# Designing a nanobody against a bacteriocin immunity protein

The site on this bacteriocin immunity protein from Methylococcaceae poses a mixed chemical problem. Its helices display leucines, methionines and phenylalanines alongside an aspartate, a histidine and threonines. A binder must cover the greasy surface while compensating polar groups for the water they lose.

Target sequence, possibly one domain of the protein: MSEKDQQETLLMAIEDLKMHYQTLQNPCIALLIARYYRLLSLLNIAQNKQENYAAYAKTWLTRHINNPRHSQKIQHQLNDFIQLFEFNG

Starting nanobody (VHH): QVQLQESGGGLVQPGGSLRLSCAASGFVDSILIMRWYRQAPGEEREFVAFIFVFDGGTNYADSVKGRFTISRDNGKNTLYLQMNSLKPEDTAVYFCVALNFLPLLSWGQGTQVTVSS

In silico complex, binder last:
């Protein structure tokens, strides 16, 4: 998969995830958005874009890790997501 | 990987209905979002609808709202598109698409829908 194809796929995924996040505000979705922005920041693209994506990733990550209202159910979903990411890549 | 197989396309008169199916197989537990796209001859691919696997949340293109319904059978990993009140401008090849966690896109082969007056 080319760098261009990877960039397009990540951006499309982020837009879908943001659209869904607007309705439910599930922190697992926010962590996926943050991870996908981090992946964008690692691509061989213009440095100012890399830095912007890294900042977006940091913003999304901090917005949702420190939310004290997470239920145990949401935390289990989050842990399952993180483990799935590590196992698949 | 995920493999996708569409079915249910065909020829229908304006005002008619069709139901498209998309069967998913392979590493289906990694699927995050399932989508329908369509492409008419000489045009770019157009978003139709998607469903978010976690909670069944849906979104539709404005051109199909109120006429099309996306749904999913969790037990069989099958995506559906119920198309009602079909118009000639709905004529296109309809594609099923799955996005996984990586992310990686998987595309079906497409099924032809023809709405002919």
């Amino acid at each position: 998969m080319s760098e261009k194809d990877q960039q397009e796929t990540l951006l499309m995924a982020i837009e879908d995830l943001k659209m869904h996040y607007q309705t439910l505000q599930n922190p697992c979705i926010a962590l996926l958005i943050a991870r996908y922005y981090r992946l964008l920041s690692l691509l061989n693209i213009a440095q100012n874009k890399q830095e912007n994506y890294a900042a977006y990733a940091k913003t999304w990550l901090t917005r949702h890790i420190n939310n004290p209202r997470h239920s145990q159910k949401i935390q289990h979903q989050l842990n399952d997501f993180i483990q799935l990411f590590e196992f698949n890549g | 990987q995920v493999q996708l197989q569409e079915s249910g396309g065909g020829l229908v008169q304006p005002g008619g209905s069709l139901r498209l199916s998309c069967a998913a197989s392979g590493f289906v537990d990694s699927i995050l979002i399932m989508r329908w796209y369509r492409q008419a001859p000489g045009e770019e691919r157009e978003f139709v609808a998607f469903i978010f696997v976690f909670d069944g949340g849906t979104n539709y293109a404005d051109s199909v709202k109120g006429r099309f319904t996306i749904s999913r059978d969790n037990g069989k990993n099958t995506l559906y598109l119920q198309m009602n009140s079909l118009k000639p401008e709905d004529t296109a090849v309809y594609f099923c698409v799955a996005l996984n966690f990586l992310p990686l896109l998987s595309w079906g082969q497409g099924t032809q829908v023809t709405v002919s007056s």

All structures and binding effects described here come from computational prediction, not from laboratory measurement. Numbering is sequential along each chain rather than by an antibody scheme. Target residues are always marked as such, and the rest belong to the nanobody, whose binding loops are CDR1, CDR2 and CDR3. Each variant is made from, and compared with, the best design so far, called the parent sequence.

Problem 1. What does P103V do in CDR3? Solution. The variant is a poorer predicted binder, so the parent sequence stays. Pro103 rests against target Thr9, Leu10, Ala13 and Tyr36, whereas with valine the nanobody cannot be placed reliably. Both side chains are small and nonpolar, which suggests that proline's ring shape or its restraint on the backbone matters.

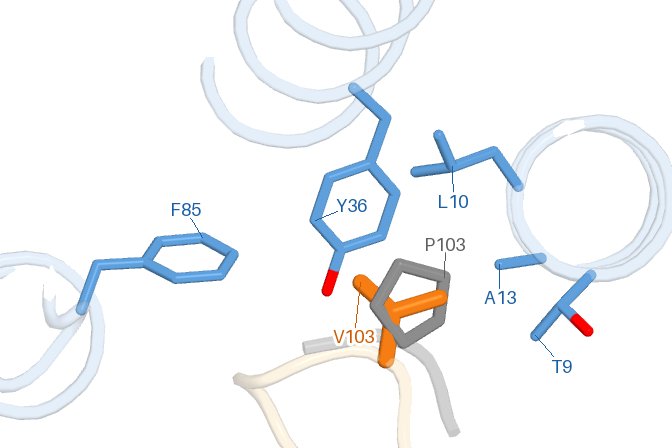
P103V beside target Thr9, Leu10, Ala13 and Tyr36, with the old side chain gray, the new one orange and target residues blue. In every panel, a dashed line is a polar contact in that particular model; a bond that most other predictions lack is treated as absent in the text.

Problem 2. How does F52T in CDR2 fare together with P103S in CDR3? Solution. The pair is predicted to be deleterious and is dropped. Phe52 covers target His20 and Ile29, while Pro103 occupies the patch around target Leu10. Small hydroxyl-bearing residues probably replace these nonpolar surfaces poorly, but the modelled complex is uncertain and the two effects cannot be separated.

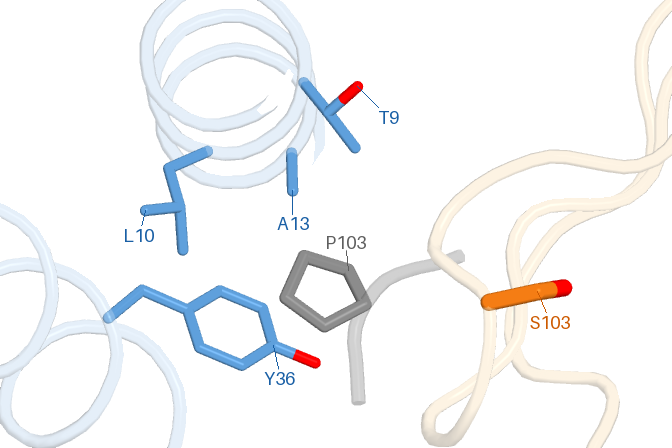
P103S, overlaid on the parent's pose, near target Thr9, Leu10, Ala13 and Tyr36.

Problem 3. What follows from N100T and L102A, both in CDR3? Solution. They give a poorer predicted binder, and neither is kept. Asn100 only grazes target Tyr36, and Leu102 brushes target Tyr36, Leu39, Phe85 and Asn88. Such light contacts do not explain why the variant lacks a dependable binding geometry. A change in loop shape is one possibility.

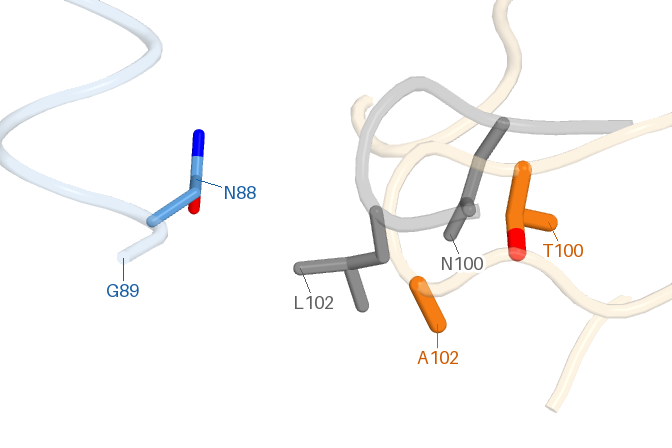
N100T and L102A with target Asn88 and Gly89.

Problem 4. What happens when G57Y puts an aromatic side chain into CDR2? Solution. The substitution is predicted to be beneficial, and this variant becomes the parent sequence. Gly57 scarcely reaches target His20. Tyr57 lies across target Met19, His20 and Thr23, hydrogen bonding to that methionine's backbone and to the threonine. Meanwhile Phe52 gains target Asp16 and loses target Ile29, and Phe54 leaves target Phe81. Covering more of this helix plausibly outweighs those losses.

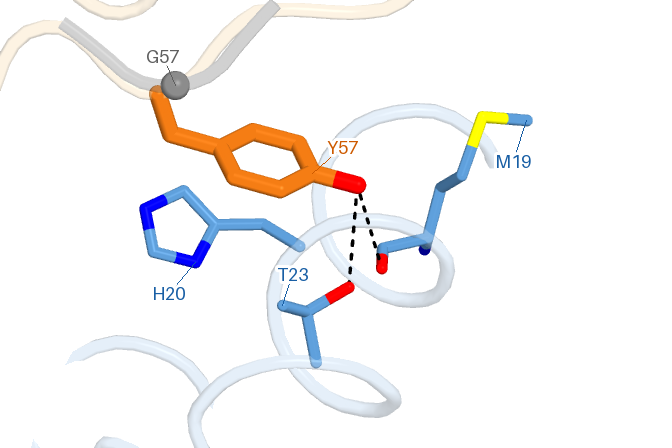
G57Y with target Met19, His20 and Thr23.

Problem 5. With Tyr57 in place, what does P103V do in CDR3? Solution. It is again predicted to be deleterious, so proline remains. Valine meets the same target residues as proline does here, Thr9, Leu10 and Tyr36, and nanobody Leu32 even gains contact with target Tyr36. The contacts therefore do not explain the loss. Proline may help by holding the loop in a suitable conformation.

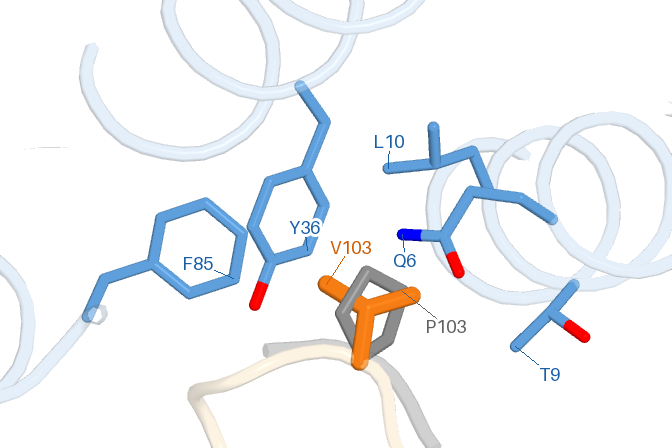
P103V among target Gln6, Thr9, Leu10, Tyr36 and Phe85.

Problem 6. What is the effect of shortening a CDR2 side chain with N59S? Solution. The result is a poorer predicted binder, and Asn59 is retained. Asparagine leans on target Met19, which serine hardly reaches. Phe52, Phe54 and Phe101 gain contacts with target Ile29, Phe81 and Leu32, respectively, but apparently these do not make up for uncovering the methionine. Even a polar side chain can supply useful packing.

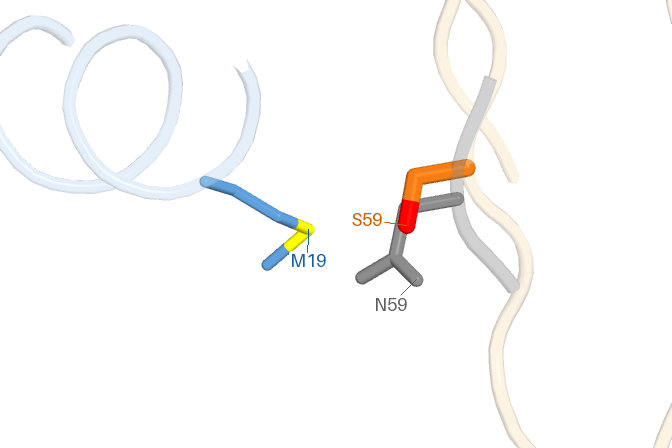
N59S beside target Met19.

Problem 7. How does the design respond to D55I in CDR2? Solution. This variant is a far poorer predicted binder and is discarded. Asp55 hydrogen bonds to target His20, and with isoleucine no trustworthy complex emerges. A branched hydrocarbon cannot accept a hydrogen bond from histidine, so the lost polar pairing is a likely cause, though the loop's turn may also suffer.

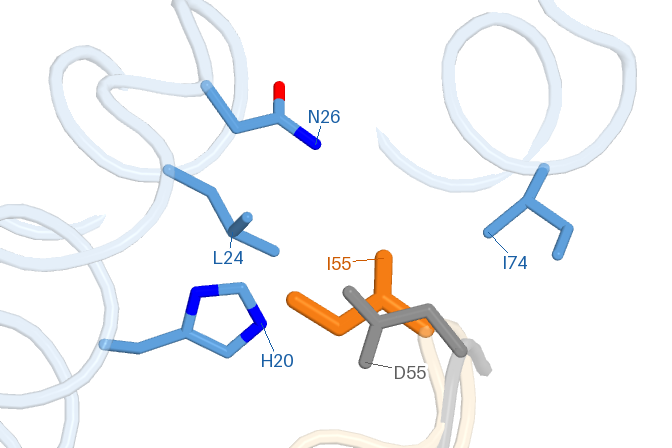
D55I, overlaid on the parent's pose, near target His20, Leu24, Asn26 and Ile74.

Problem 8. What comes of combining I33R in CDR1 with L102P in CDR3? Solution. The combination is predicted to be strongly deleterious, and the parent sequence stands. Ile33 sits against target Asp16, while Leu102 skims target Tyr36, Leu39 and Phe85. The variant's placement is unresolved. Arginine might seem a natural partner for aspartate, but it could crowd nanobody Arg35, which pairs with that charge from the start. Proline could equally distort CDR3.

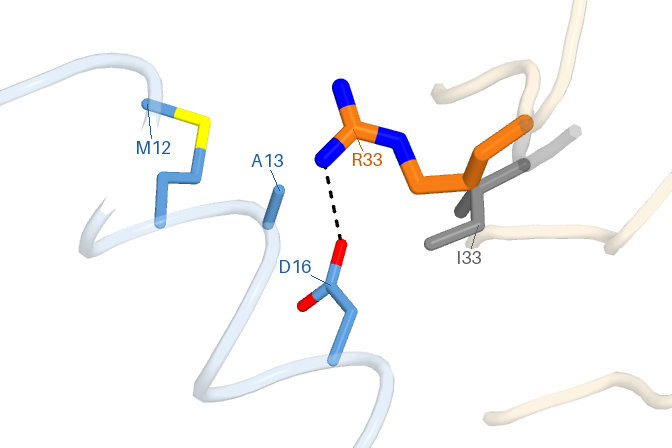
I33R with target Met12, Ala13 and Asp16.

Problem 9. What do F52H and Y57L do together in CDR2? Solution. They make a much poorer predicted binder and are not carried forward. Phe52 contacts target Asp16, Leu17 and His20, and Tyr57 spans target Met19, His20 and Thr23. The variant has no convincing docked arrangement. Histidine is more polar than phenylalanine and leucine lacks a flat ring, so either could weaken the aromatic cover over this helix.

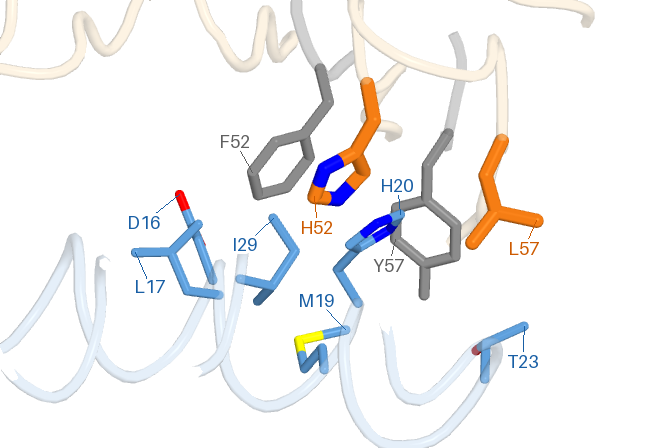
F52H and Y57L near target Asp16, Leu17, Met19, His20 and Thr23.

Problem 10. How do V53T and Y57F, both in CDR2, affect the design? Solution. The variant is a better predicted binder, and both substitutions enter the parent sequence. Phe57 keeps the packing against target Met19, His20 and Thr23 without tyrosine's hydrogen bonds, suggesting that the ring is the useful part. Position 53 makes no lasting target contact before or after, and Phe101 gains target Leu32. Neither substitution is tested alone, so the credit cannot be assigned.

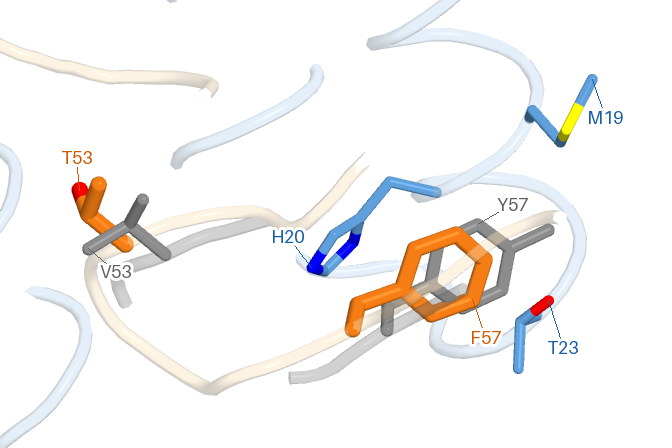
V53T and Y57F with target Met19, His20 and Thr23.

Problem 11. What results from D29G and R35W in CDR1? Solution. The pair is predicted to be highly deleterious and is rejected. Asp29 has only glancing contact with target Phe81, but nanobody Arg35 lies against target Met12 and forms a salt bridge with target Asp16. The variant cannot be positioned with confidence. Replacing that charge with a bulky neutral ring is the likelier cause, although glycine may also loosen the loop.

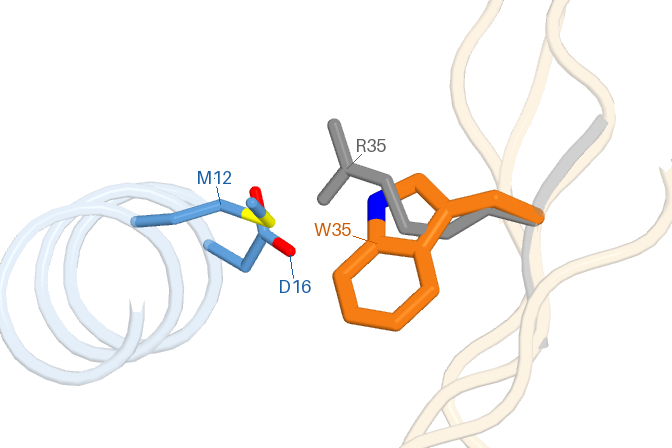
R35W, overlaid on the parent's pose, beside target Met12 and Asp16.

Problem 12. What does I33Q do in CDR1? Solution. It is predicted to be beneficial and joins the parent sequence. Isoleucine merely presses against target Asp16, whereas glutamine hydrogen bonds to it. An amide can replace some of the interactions a carboxylate loses on leaving water, which probably explains the gain. The improvement comes despite Leu105 losing contact with target Met12.

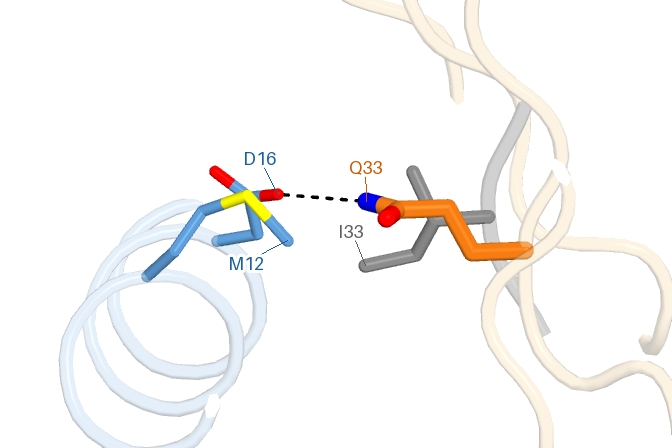
I33Q beside target Met12 and Asp16.

Problem 13. How does the design fare with F50D in CDR2 and L105E in CDR3? Solution. It becomes a far poorer predicted binder, so both substitutions are dropped. Phe50 covers target Asp16 and Met19, and Leu105 touches target Thr9. No reliable complex is found with the two acids. Burying either charge would be costly, and Asp50 might also repel target Asp16, but their separate effects are unknown.

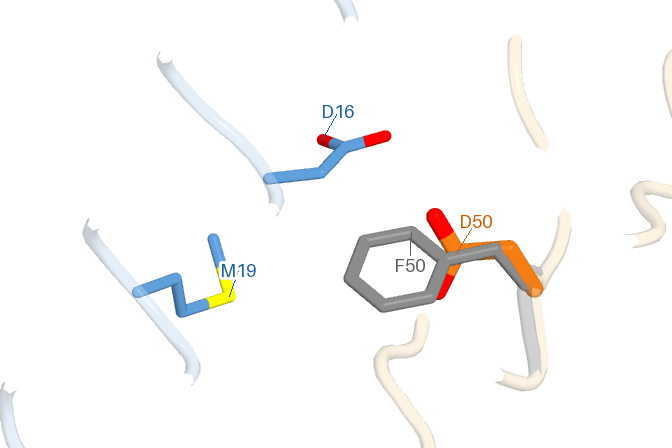
F50D, overlaid on the parent's pose, near target Asp16 and Met19.

Problem 14. What happens when L102I moves a side-chain branch in CDR3? Solution. The substitution is predicted to be roughly neutral, and the parent sequence is unchanged. The backbone of Leu102 hydrogen bonds to target Arg35. Ile102 lacks that bond and only brushes target Tyr36, Leu39 and Phe85, which suggests that the bond contributes little.

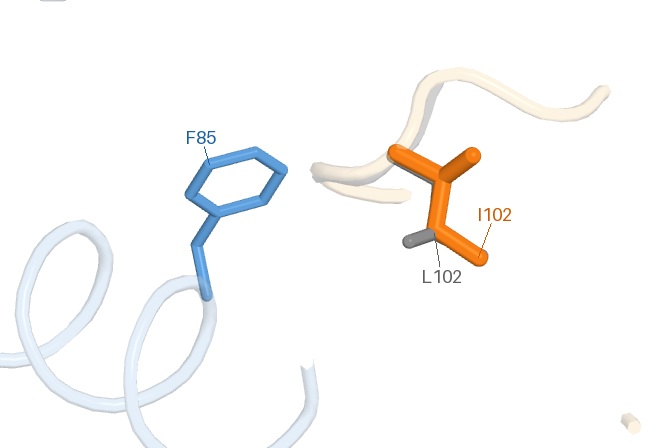
L102I beside target Phe85.

Problem 15. What does F57G, restoring the original CDR2 residue, do? Solution. The reversion is a poorer predicted binder, so Phe57 stays. Packing against target Met19, His20 and Thr23 dwindles to a faint touch on the histidine, and Leu105 loses target Thr9. Tyrosine and phenylalanine have each outperformed glycine here, supporting the inference that the ring itself is valuable.

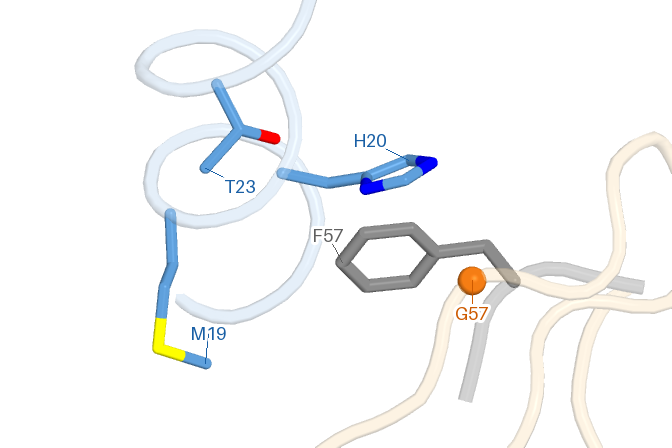
F57G with target Met19, His20 and Thr23.

Problem 16. What is the effect of L99I in CDR3? Solution. It is predicted to be deleterious and is not adopted. Leu99 fits against target Met12 and Ala13, while isoleucine only just reaches the methionine. Leu105 regains target Met12, but this does not rescue the variant. The two isomers are equal in size, so branching nearer the backbone probably spoils the fit.

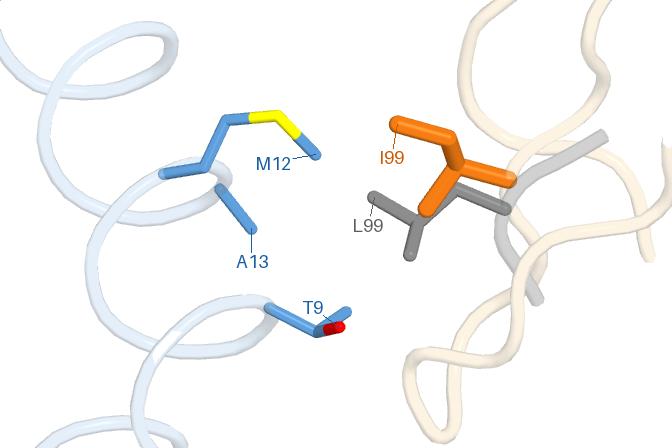
L99I near target Thr9, Met12 and Ala13.

Problem 17. What do F101I and L102F do together in CDR3? Solution. The variant is about as good a predicted binder as the parent sequence, which is retained. Ile101 preserves the backbone hydrogen bond to target Tyr36 and the packing against target Phe81 and Phe85, and adds target Leu32. Phe102 trades the backbone bond to target Arg35 for contact with target Phe85 and Asn88, while Phe27 gains target Leu84. This region seems to accept different hydrophobic shapes, though opposing effects could be cancelling.

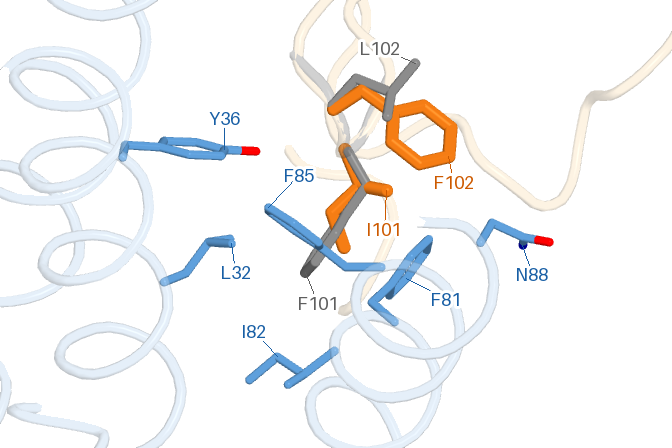
F101I and L102F among target Leu32, Tyr36, Phe81, Phe85 and Asn88.

Problem 18. How does F54N in CDR2 fare? Solution. It is predicted to be about neutral, and Phe54 remains. The ring contacts target His20, Ile29, Ile74, Gln77 and Leu78, whereas asparagine merely grazes the histidine. The contacts do not explain why so much packing can go at so little cost. An extensive footprint need not mean an essential residue.

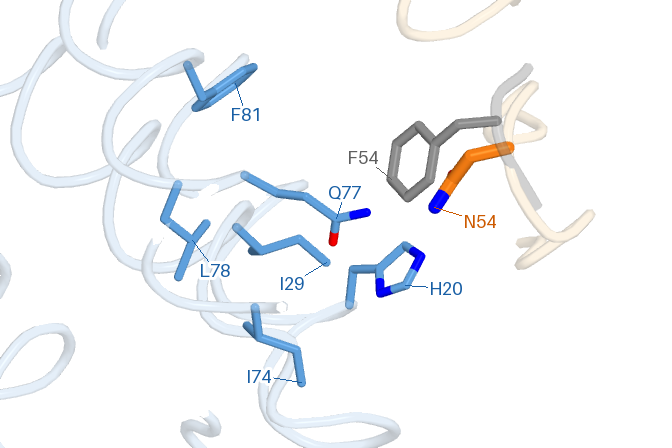
F54N among target His20, Ile29, Ile74, Gln77 and Leu78.

Problem 19. What follows from F50L in CDR2 with L102Y in CDR3? Solution. Together they give a poorer predicted binder, and neither is kept. Leu50 still meets target Asp16 but loses target Met19. Tyr102 keeps the backbone bond to target Arg35 and adds target Phe85. Elsewhere, Leu105 gains target Met12 and Phe54 loses target His20. Uncovering the target's Met19 is a plausible cause, as with N59S, but F50L is not tested alone.

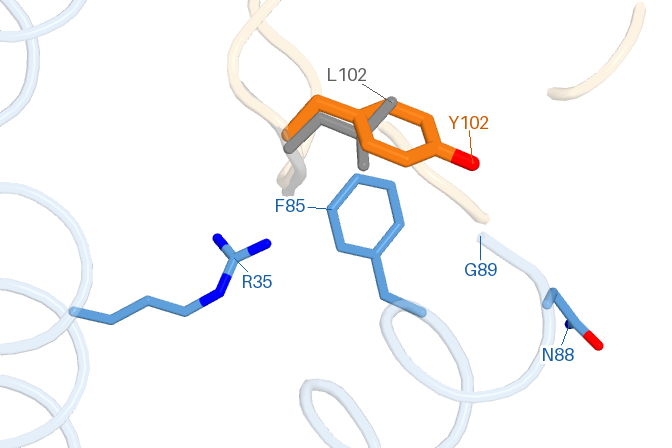
L102Y near target Arg35, Phe85, Asn88 and Gly89.

The best design overall is variant 12, which carries I33Q, V53T and G57F relative to the start. It is a far better predicted binder than the starting nanobody, and its interface is modelled with confidence.

Final sequence: QVQLQESGGGLVQPGGSLRLSCAASGFVDSILQMRWYRQAPGEEREFVAFIFTFDGFTNYADSVKGRFTISRDNGKNTLYLQMNSLKPEDTAVYFCVALNFLPLLSWGQGTQVTVSS

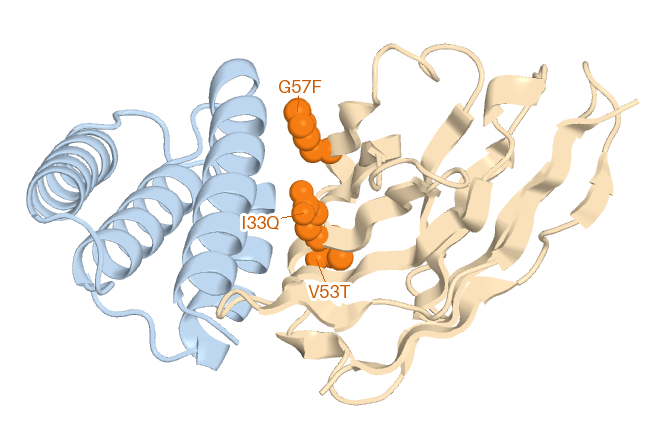
The final complex, with the target pale blue, the nanobody pale orange and the side chains that differ from the start as orange spheres.

Against this target, the predictions favor polar partners set within close packing along the helix bearing target Asp16 and His20. Nanobody Arg35 and Gln33 offer the aspartate a positive charge and a neutral hydrogen bond donor, while Asp55 pairs with the histidine. Aromatic rings at 50, 52 and 57, helped by Asn59, cover the stretch from target Asp16 to Thr23, with the clearest evidence at 57. The cases for Arg35, Phe50 and Phe52 rest on paired substitutions. In CDR3, the predictions favor leucine at 99 and proline at 103, while positions 101 and 102 accept some other large hydrophobic residues. Position 54 in CDR2 tolerates asparagine.

The predictions argue against removing the ring at 57, shortening the side chains over target Met19, making position 55 hydrophobic, or branching close to the backbone at 99 or 103. Less directly, the paired substitutions warn against acids at 50 and 105, tryptophan at 35, and arginine at 33 combined with proline at 102.